Tuning an antibody against bacilliredoxin BH1716

The target is bacilliredoxin BH1716, a small protein from the bacterium Halalkalibacterium halodurans. The modelled binding site spans a helix near its N terminus, a cysteine-containing loop, a pair of prolines and several charged side chains.

Target sequence: MSMHYEDYMRQVVEPMRRELTERGFKELLTPEEVEQYMESAEGTTLVVINSVCGCAAGLARPAAVTSLAHDKHPDHLVTVFAGQEKEATAKMREYLAPNPPSSPSMALFKGKELVHFIPREEIEGAEPEALIRRLAMAYNEHCE

The starting binder is an antibody Fv: VH: QVQLQESGPGLVKPSQTLSLTCSFSGFSLSISYGEFGWIRQPSGKGLEWLAYIFSFDATLYNPSLKSRLTISKDTSKNQVSLKITSVTAADTAVYFCARGDELAFDYWGQGTLVTVSS VL: DIQMTQSTSSLSASVGDRVTITCRASQRVSKSLAWYQQKPGKAVKLLIYYISYLQSGVPSRFSGSGSGTDYTLTISSLQQEDFATYFCQQYYSYPLTFGQGTKLEIK

Predicted starting complex, target first:
Amino acid sequence: MSMHYEDYMRQVVEPMRRELTERGFKELLTPEEVEQYMESAEGTTLVVINSVCGCAAGLARPAAVTSLAHDKHPDHLVTVFAGQEKEATAKMREYLAPNPPSSPSMALFKGKELVHFIPREEIEGAEPEALIRRLAMAYNEHCE
Amino acid sequence: QVQLQESGPGLVKPSQTLSLTCSFSGFSLSISYGEFGWIRQPSGKGLEWLAYIFSFDATLYNPSLKSRLTISKDTSKNQVSLKITSVTAADTAVYFCARGDELAFDYWGQGTLVTVSS
Amino acid sequence: DIQMTQSTSSLSASVGDRVTITCRASQRVSKSLAWYQQKPGKAVKLLIYYISYLQSGVPSRFSGSGSGTDYTLTISSLQQEDFATYFCQQYYSYPLTFGQGTKLEIK
Repeated sequence: MSMHYEDYMRQVVEPMRRELTERGFKELLTPEEVEQYMESAEGTTLVVINSVCGCAAGLARPAAVTSLAHDKHPDHLVTVFAGQEKEATAKMREYLAPNPPSSPSMALFKGKELVHFIPREEIEGAEPEALIRRLAMAYNEHCE
Repeated sequence: QVQLQESGPGLVKPSQTLSLTCSFSGFSLSISYGEFGWIRQPSGKGLEWLAYIFSFDATLYNPSLKSRLTISKDTSKNQVSLKITSVTAADTAVYFCARGDELAFDYWGQGTLVTVSS
Repeated sequence: DIQMTQSTSSLSASVGDRVTITCRASQRVSKSLAWYQQKPGKAVKLLIYYISYLQSGVPSRFSGSGSGTDYTLTISSLQQEDFATYFCQQYYSYPLTFGQGTKLEIK
């Protein structure tokens, strides 16, 4: 039996996708899906740039999910998976300019306007509660 | 600043197992949260990727080395290791460890020379 | 496998020159293209990732560009410390592959 890299990685990342999708995030899998969503977006959107990184597993995904219990929260939840859907991720990163590519990362949009961005450097090594509070404060400022 | 340092035997005889370690230092994150790879460079030649280990311990190997490779982490020692079995003269190279970020390598060690010779 | 080709193995230049180093991929690599600098006895240094983004601490005289299969690293005004070997790498597809390197030498 031989195992191709793509098949192996698909199996490995599936639980990481479910951490978000089972909590209401919609995966955007192609650059066309990203563009269609972002160009028609209304209200507020939380975008998670998903990643196989340990700080995504230990911090970014849990914080994003936990933050949704806050009274004010985004209208929409979407995600792209860096390293897996590379073209979709590249398209989403166009909307994050001029922020450098970073994974994991989290972004709050109002329509197409980026209003808060948390790069990997600010996730890696963060206190979990501080990261959740940062998201909640962004929701207070921008969400209804 | 993140620092990586390779350590290896210098000289290995043909058919033996080459064992390399990479020691990591420089900031608060444990190697259990990081991703790492090994890359080698034969004298006067280019870089060849060998292996990659993810934070969740899944591994990828260059298929050209026919499963002679094993990459592993030892979180208690803050080390990443590479083993290459059944070495030949073709395995003579400088060996680098590096930290991965989305499969690019953002921090590298200085490299360690391994010579395979009778 | 995606092959990365740096057709020029050695390039001579003087301090102050504008230098361009090229890399061709056998297939499209989307944005997953990096450039590295190597000096003897030193750790390899990531210069550019995602085609054109500078790694933290890299001088602004370095820049990257390209699309499709053709990519370039440019040094706008060459400094003494820039004499080194430069490698491109694709990280779009498994296995990860590097160009053969371009050695930049003093003229």

Binder residues are marked HC for heavy chain or LC for light chain, and unmarked residues belong to the target. Numbering runs sequentially along each chain, not by an antibody scheme. All structures and effects here come from computation, with nothing measured by experiment. Each mutant is built on the best design so far, the incumbent.

Q: What does HC Phe56Asn + HC Asp57Gly + HC Glu102Asp + LC Tyr92Phe do?

A: Computed binding goes down sharply. HC Glu102 forms a salt bridge with Arg93 and a hydrogen bond with Ser103, and aspartate, one carbon shorter, makes neither. HC Asn56 gives up most of the ring's packing on Val12, Met16 and Val52, while LC Phe92 loses a hydrogen bond to Glu87. Any of these losses could contribute.

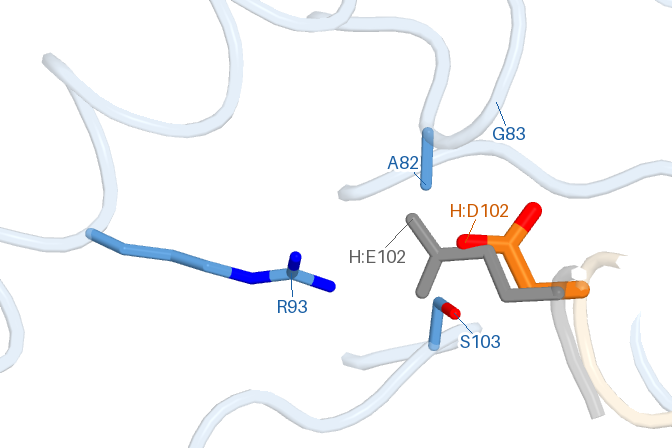
HC Glu102Asp, with the old side chain in gray, the new one in orange and target Ala82, Gly83, Arg93 and Ser103 in blue. Only one of the repeated predictions is pictured each time, with dashes for its possible hydrogen bonds; the description keeps to bonds found in a majority of the models.

Q: How about HC Leu29Phe + HC Glu35Asp + HC Glu102Asp + LC Ser30Gly?

A: This mutant ranks lower. HC Phe29 still rests against Glu124, and HC Asp35 and LC Gly30 shed only faint contacts. HC Asp102 again lacks the bonds to Arg93 and Ser103, suggesting that reach matters there as well as charge.

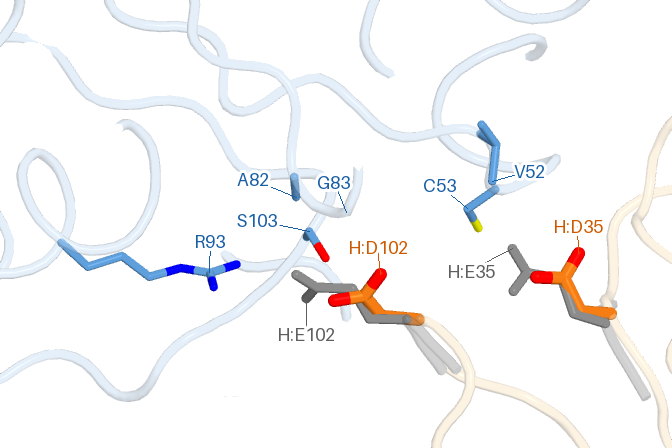
HC Glu102Asp and HC Glu35Asp with target Val52, Cys53, Arg93 and Ser103.

Q: What happens with LC Tyr50His alone?

A: Predicted affinity is much lower. Histidine keeps the hydrogen bond to Arg93 and the contact with Pro101, but no longer lies against Ala90 and Arg93. The larger tyrosine ring probably matters for the surface it covers.

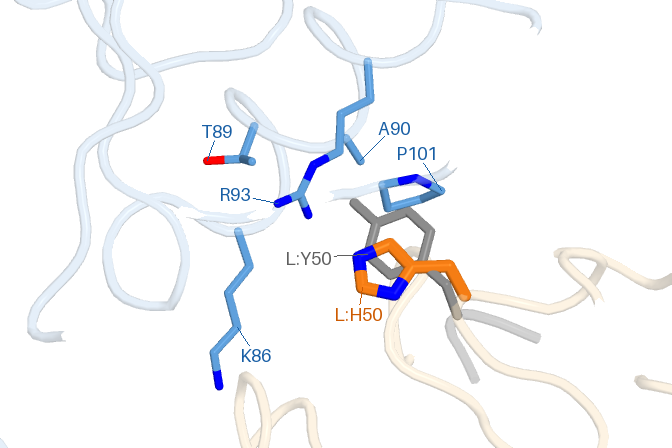
LC Tyr50His with target Ala90, Arg93 and Pro101.

Q: And HC Glu35Gln + HC Leu60Tyr + HC Glu102Asn?

A: The combination is predicted to be very harmful, and the antibody cannot be placed reliably. It removes the charge that pairs with Arg93 and puts a bulkier residue where HC Leu60 meets Tyr5 and Tyr8, but the cause cannot be singled out.

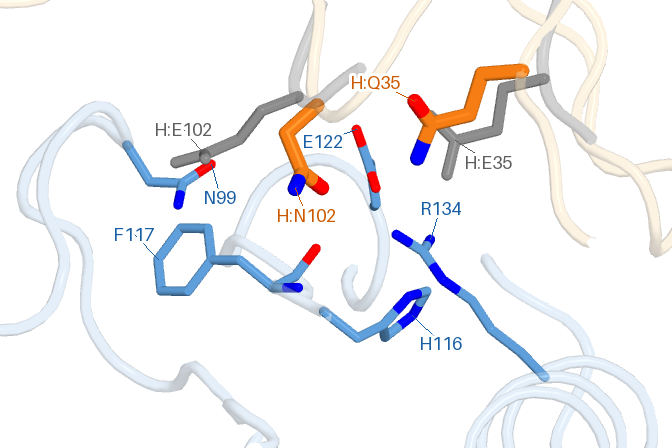
HC Glu102Asn and HC Glu35Gln, with the old binder overlaid on the new pose, near target His116, Phe117 and Glu122.

Q: How does HC Phe56Trp fare?

A: It ranks far lower. Tryptophan gains a hydrogen bond to Tyr8 and trades Met16 for Met9. Meanwhile HC Phe54 loses Met9, and HC Ser55 loses its bond to the Gly54 backbone. The larger ring seems to unsettle its neighbours.

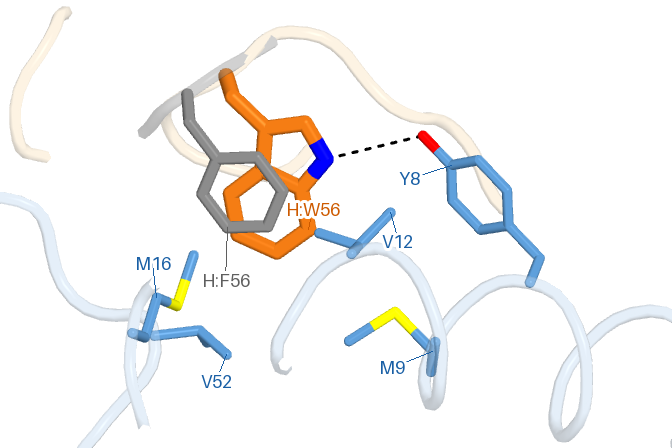
HC Phe56Trp with target Tyr8, Met9, Val12, Met16 and Val52.

Q: What is the effect of HC Ser55Lys?

A: Computed binding drops steeply, leaving no trustworthy model of the complex. The serine hydrogen-bonds to the backbone of Val52 and Gly54, a close fit that probably has no room for a long, charged side chain.

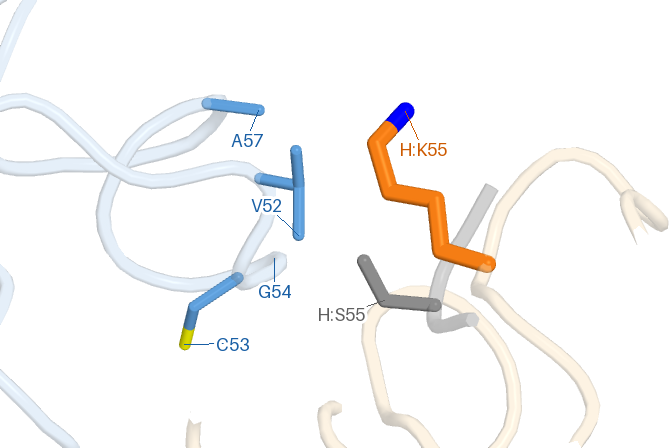
HC Ser55Lys with target Val52, Cys53 and Gly54.

Q: What comes of HC Leu29Gly + HC Glu35Asp + HC Phe56Asn?

A: The set is predicted to be harmless but no help, so the incumbent stays. HC Gly29 lets go of Glu124, and HC Asp35 makes no lasting contact. HC Asn56 keeps only Met16, while HC Ala58 picks up Val12. An aromatic ring at HC position 56 appears dispensable.

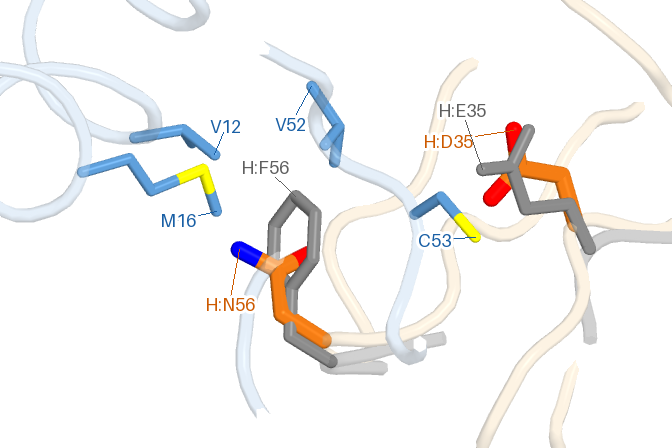
HC Phe56Asn and HC Glu35Asp with target Val12, Met16, Val52 and Cys53.

Q: Where does HC Phe27Arg + HC Glu102Tyr + LC Ser30Arg + LC Tyr53Met land?

A: It ranks far lower, and its pose is uncertain. Both the acid that pairs with Arg93 and the ring that covers Pro100 and Pro101 are gone, and either loss could be costly.

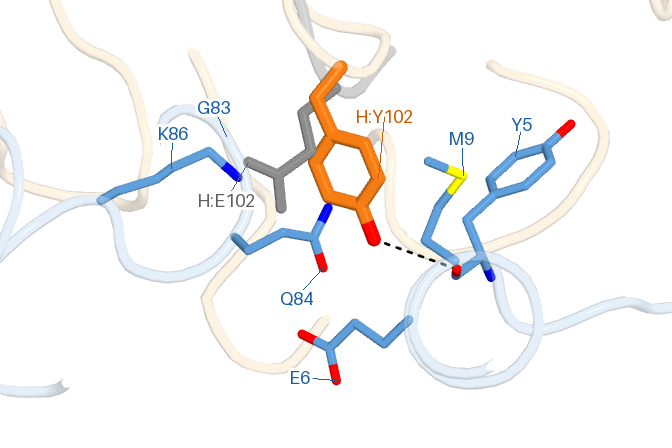
HC Glu102Tyr, with the old binder overlaid on the new pose, near target Tyr5, Met9, Gln84 and Lys86.

Q: What about HC Leu29Phe + HC Phe56Asn + LC Tyr94Trp?

A: Predicted affinity is higher, and this mutant becomes the incumbent. HC Phe29 and HC Asn56 only graze the target, but HC Ala58 gains Val12 and HC Leu60 gains Met9. LC Trp94 meets Tyr5 as the tyrosine does, with a broader ring. A better fit along the target's N-terminal helix is plausible, though no single mutation can take the credit.

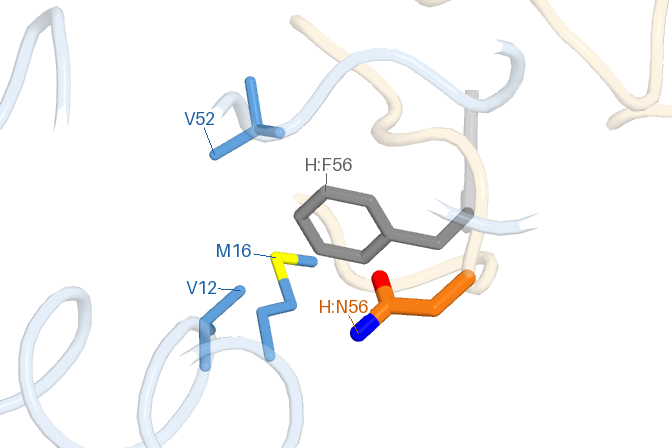
HC Phe56Asn with target Val12, Met16 and Val52.

Q: What does HC Arg99Lys do?

A: Computed binding goes up, and the lysine is carried forward. It loses the salt bridge to Glu124 and remains near the like-charged Arg120, so its own contacts do not explain the gain. The benefit may lie further along the loop, where HC Glu102 settles against Gly83 and Ser103, and HC Leu103 against Pro101.

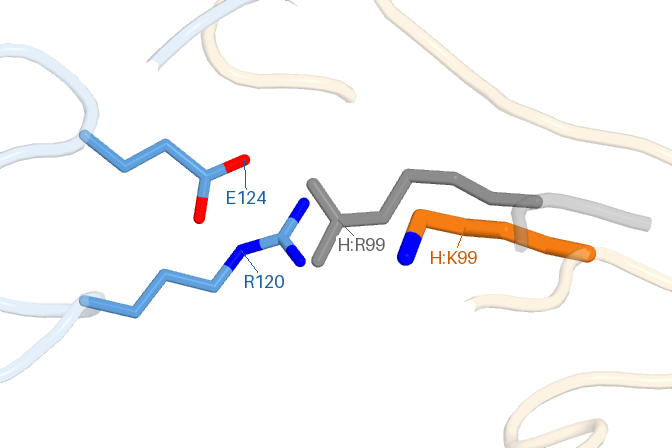
HC Arg99Lys with target Arg120 and Glu124.

Q: How does HC Gly34Gln compare?

A: It is predicted to be harmful. Where glycine makes no stable contact, glutamine hydrogen-bonds to Glu124, but the newly gained packing of HC Glu102 and HC Leu103 disappears. The added bond apparently does not repay that loss.

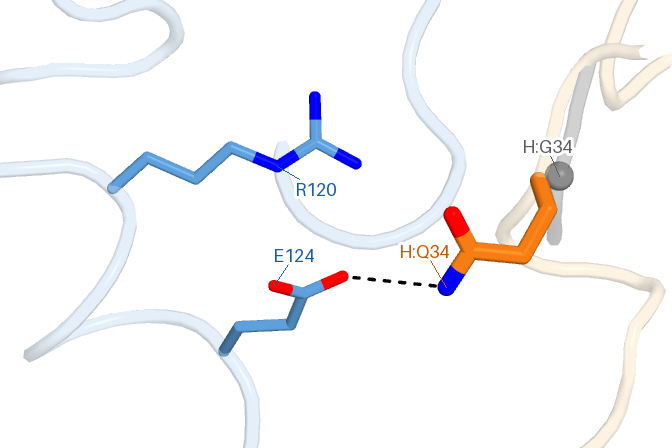
HC Gly34Gln with target Arg120 and Glu124.

Q: And LC Tyr53Ile?

A: Predicted affinity is far lower, with no dependable pose. The tyrosine lies against Pro100 and Pro101. Flat aromatic rings stack well on prolines, and branched isoleucine probably cannot stand in.

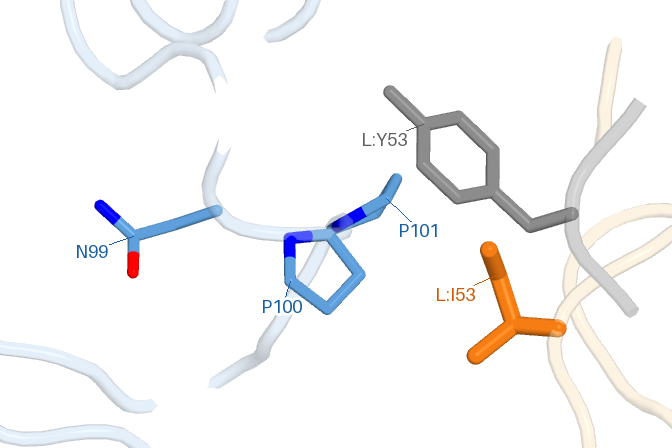
LC Tyr53Ile with target Asn99, Pro100 and Pro101.

Q: What happens with HC Glu35Asp + HC Lys99Arg + LC Val29Ile?

A: Computed binding goes down. Arginine restores the salt bridge to Glu124, HC Asp35 stays marginal and LC Ile29 makes no regular contact. Elsewhere, HC Tyr33 loses a backbone hydrogen bond with Gly54, HC Phe29 leaves Glu124 and HC Leu60 leaves Met9, which may outweigh the bridge.

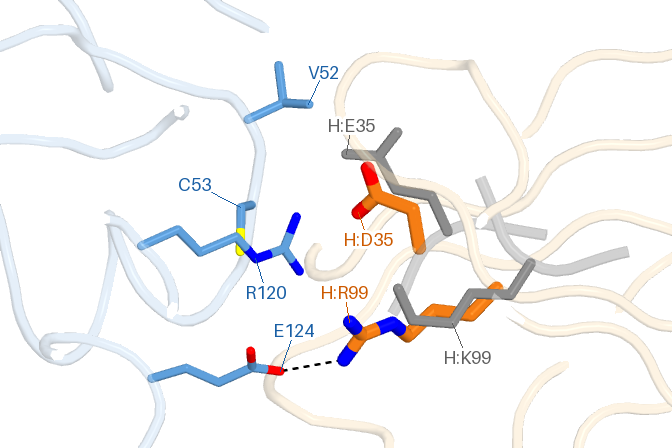
HC Lys99Arg and HC Glu35Asp with target Val52, Cys53, Arg120 and Glu124.

Q: How does HC Ser28Asn + HC Phe54Trp + HC Leu103Tyr + LC Trp94Tyr fare?

A: It ranks far lower. HC Trp54 still touches Met9 and Val52, but adjacent HC Ser55 loses its bond to the Val52 backbone, perhaps through crowding. HC Tyr103 abandons Pro101, and LC Tyr94 offers Tyr5 a smaller ring. The blame may be shared.

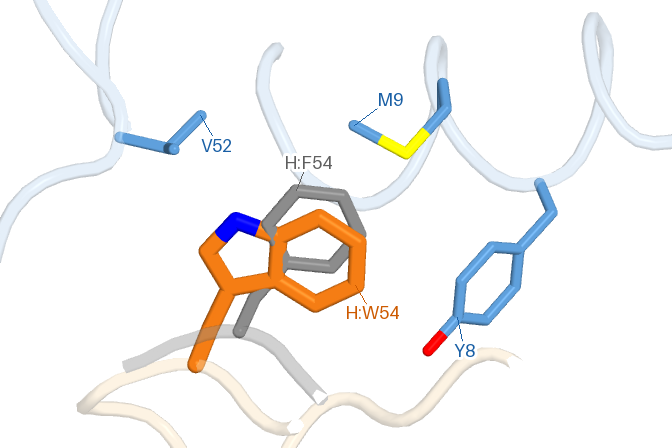
HC Phe54Trp with target Tyr8, Met9 and Val52.

Q: What comes of HC Ser55Thr + HC Glu102Phe + LC Lys31Trp + LC Tyr92His?

A: Predicted affinity is much lower, and the model is too uncertain to show new contacts. The replaced residues bond to Val52, Arg93, Ser103 and Glu87, so several polar anchors may be disturbed at once.

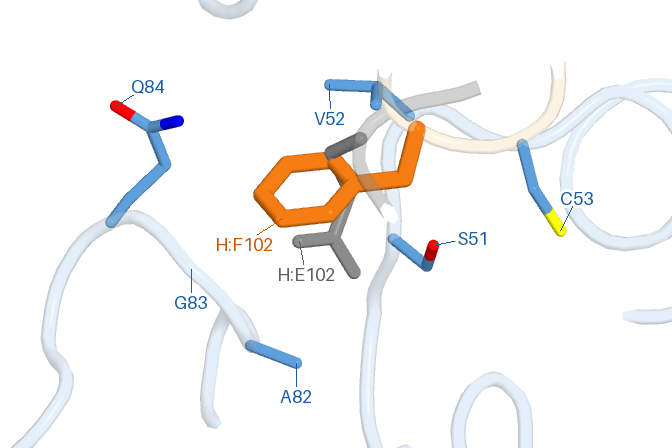
HC Glu102Phe, with the old binder overlaid on the new pose, near target Val52, Cys53, Ala82 and Gly83.

Q: What about HC Glu35Asp + HC Lys99Arg + LC Lys31Tyr + LC Tyr91Leu?

A: This set is predicted to be slightly helpful and gives a new incumbent. HC Arg99 regains Glu124, and HC Asp35 only brushes Val52. LC Tyr31 keeps the contact with Ala90, LC Leu91 loses a backbone hydrogen bond to Lys86, and LC Arg28 gains a salt bridge with Glu87. The same HC pair ranks lower alongside LC Val29Ile, so the LC differences probably tip the balance. Removing a lysine near the positive Lys86 and Arg93 may help.

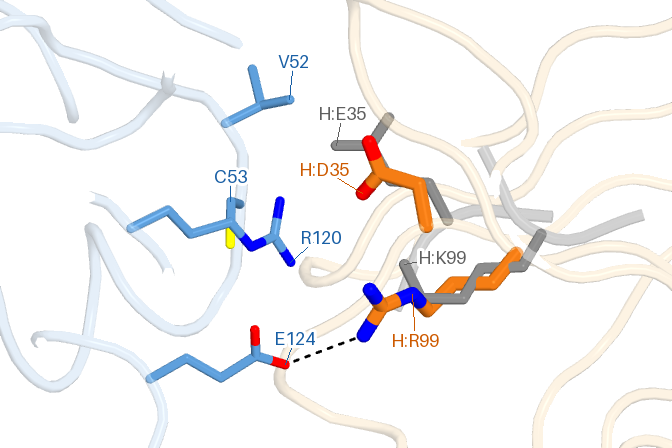
HC Lys99Arg and HC Glu35Asp beside target Val52, Cys53, Arg120 and Glu124.

That mutant is the best design overall and ranks far higher than the start. Its net changes are HC Leu29Phe + HC Glu35Asp + HC Phe56Asn + LC Lys31Tyr + LC Tyr91Leu + LC Tyr94Trp.

Final sequence: VH: QVQLQESGPGLVKPSQTLSLTCSFSGFSFSISYGDFGWIRQPSGKGLEWLAYIFSNDATLYNPSLKSRLTISKDTSKNQVSLKITSVTAADTAVYFCARGDELAFDYWGQGTLVTVSS VL: DIQMTQSTSSLSASVGDRVTITCRASQRVSYSLAWYQQKPGKAVKLLIYYISYLQSGVPSRFSGSGSGTDYTLTISSLQQEDFATYFCQQLYSWPLTFGQGTKLEIK

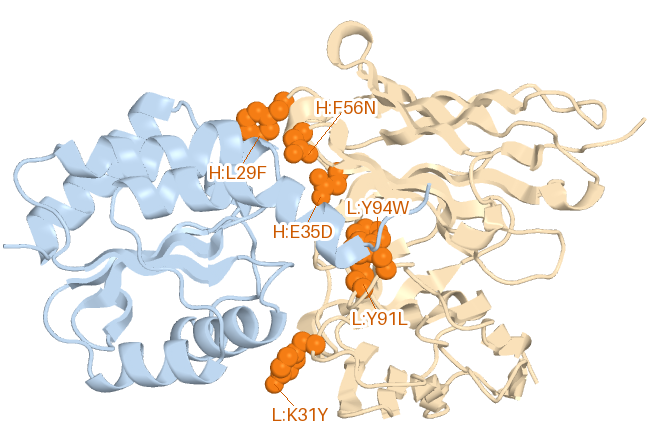
The whole final complex, with the target in pale blue, the binder in pale orange and side chains that differ from the start as orange spheres.

For this target, the predictions favor tyrosines at LC positions 50 and 53 to cover Arg93, Pro100 and Pro101, and a small serine at HC position 55 to bond with the backbone of Val52 and Gly54. They also favor HC Glu102, whose length and charge suit Arg93 and Ser103. Every mutant replacing it ranks lower, although none changes it alone.

Along the target's N-terminal helix, the favored surface is largely nonpolar, built from HC Phe54, HC Ala58, HC Leu60 and LC Trp94, with asparagine acceptable at HC position 56. HC Asp101 pairs with Arg120. HC position 99 can hold either arginine or lysine, and lysine ranks higher in the direct comparison despite losing a salt bridge.

The predictions argue against extra bulk at HC positions 34, 55 and 56, against trimming those two LC tyrosines, and against adding a hydrogen bond at the expense of the packing around it.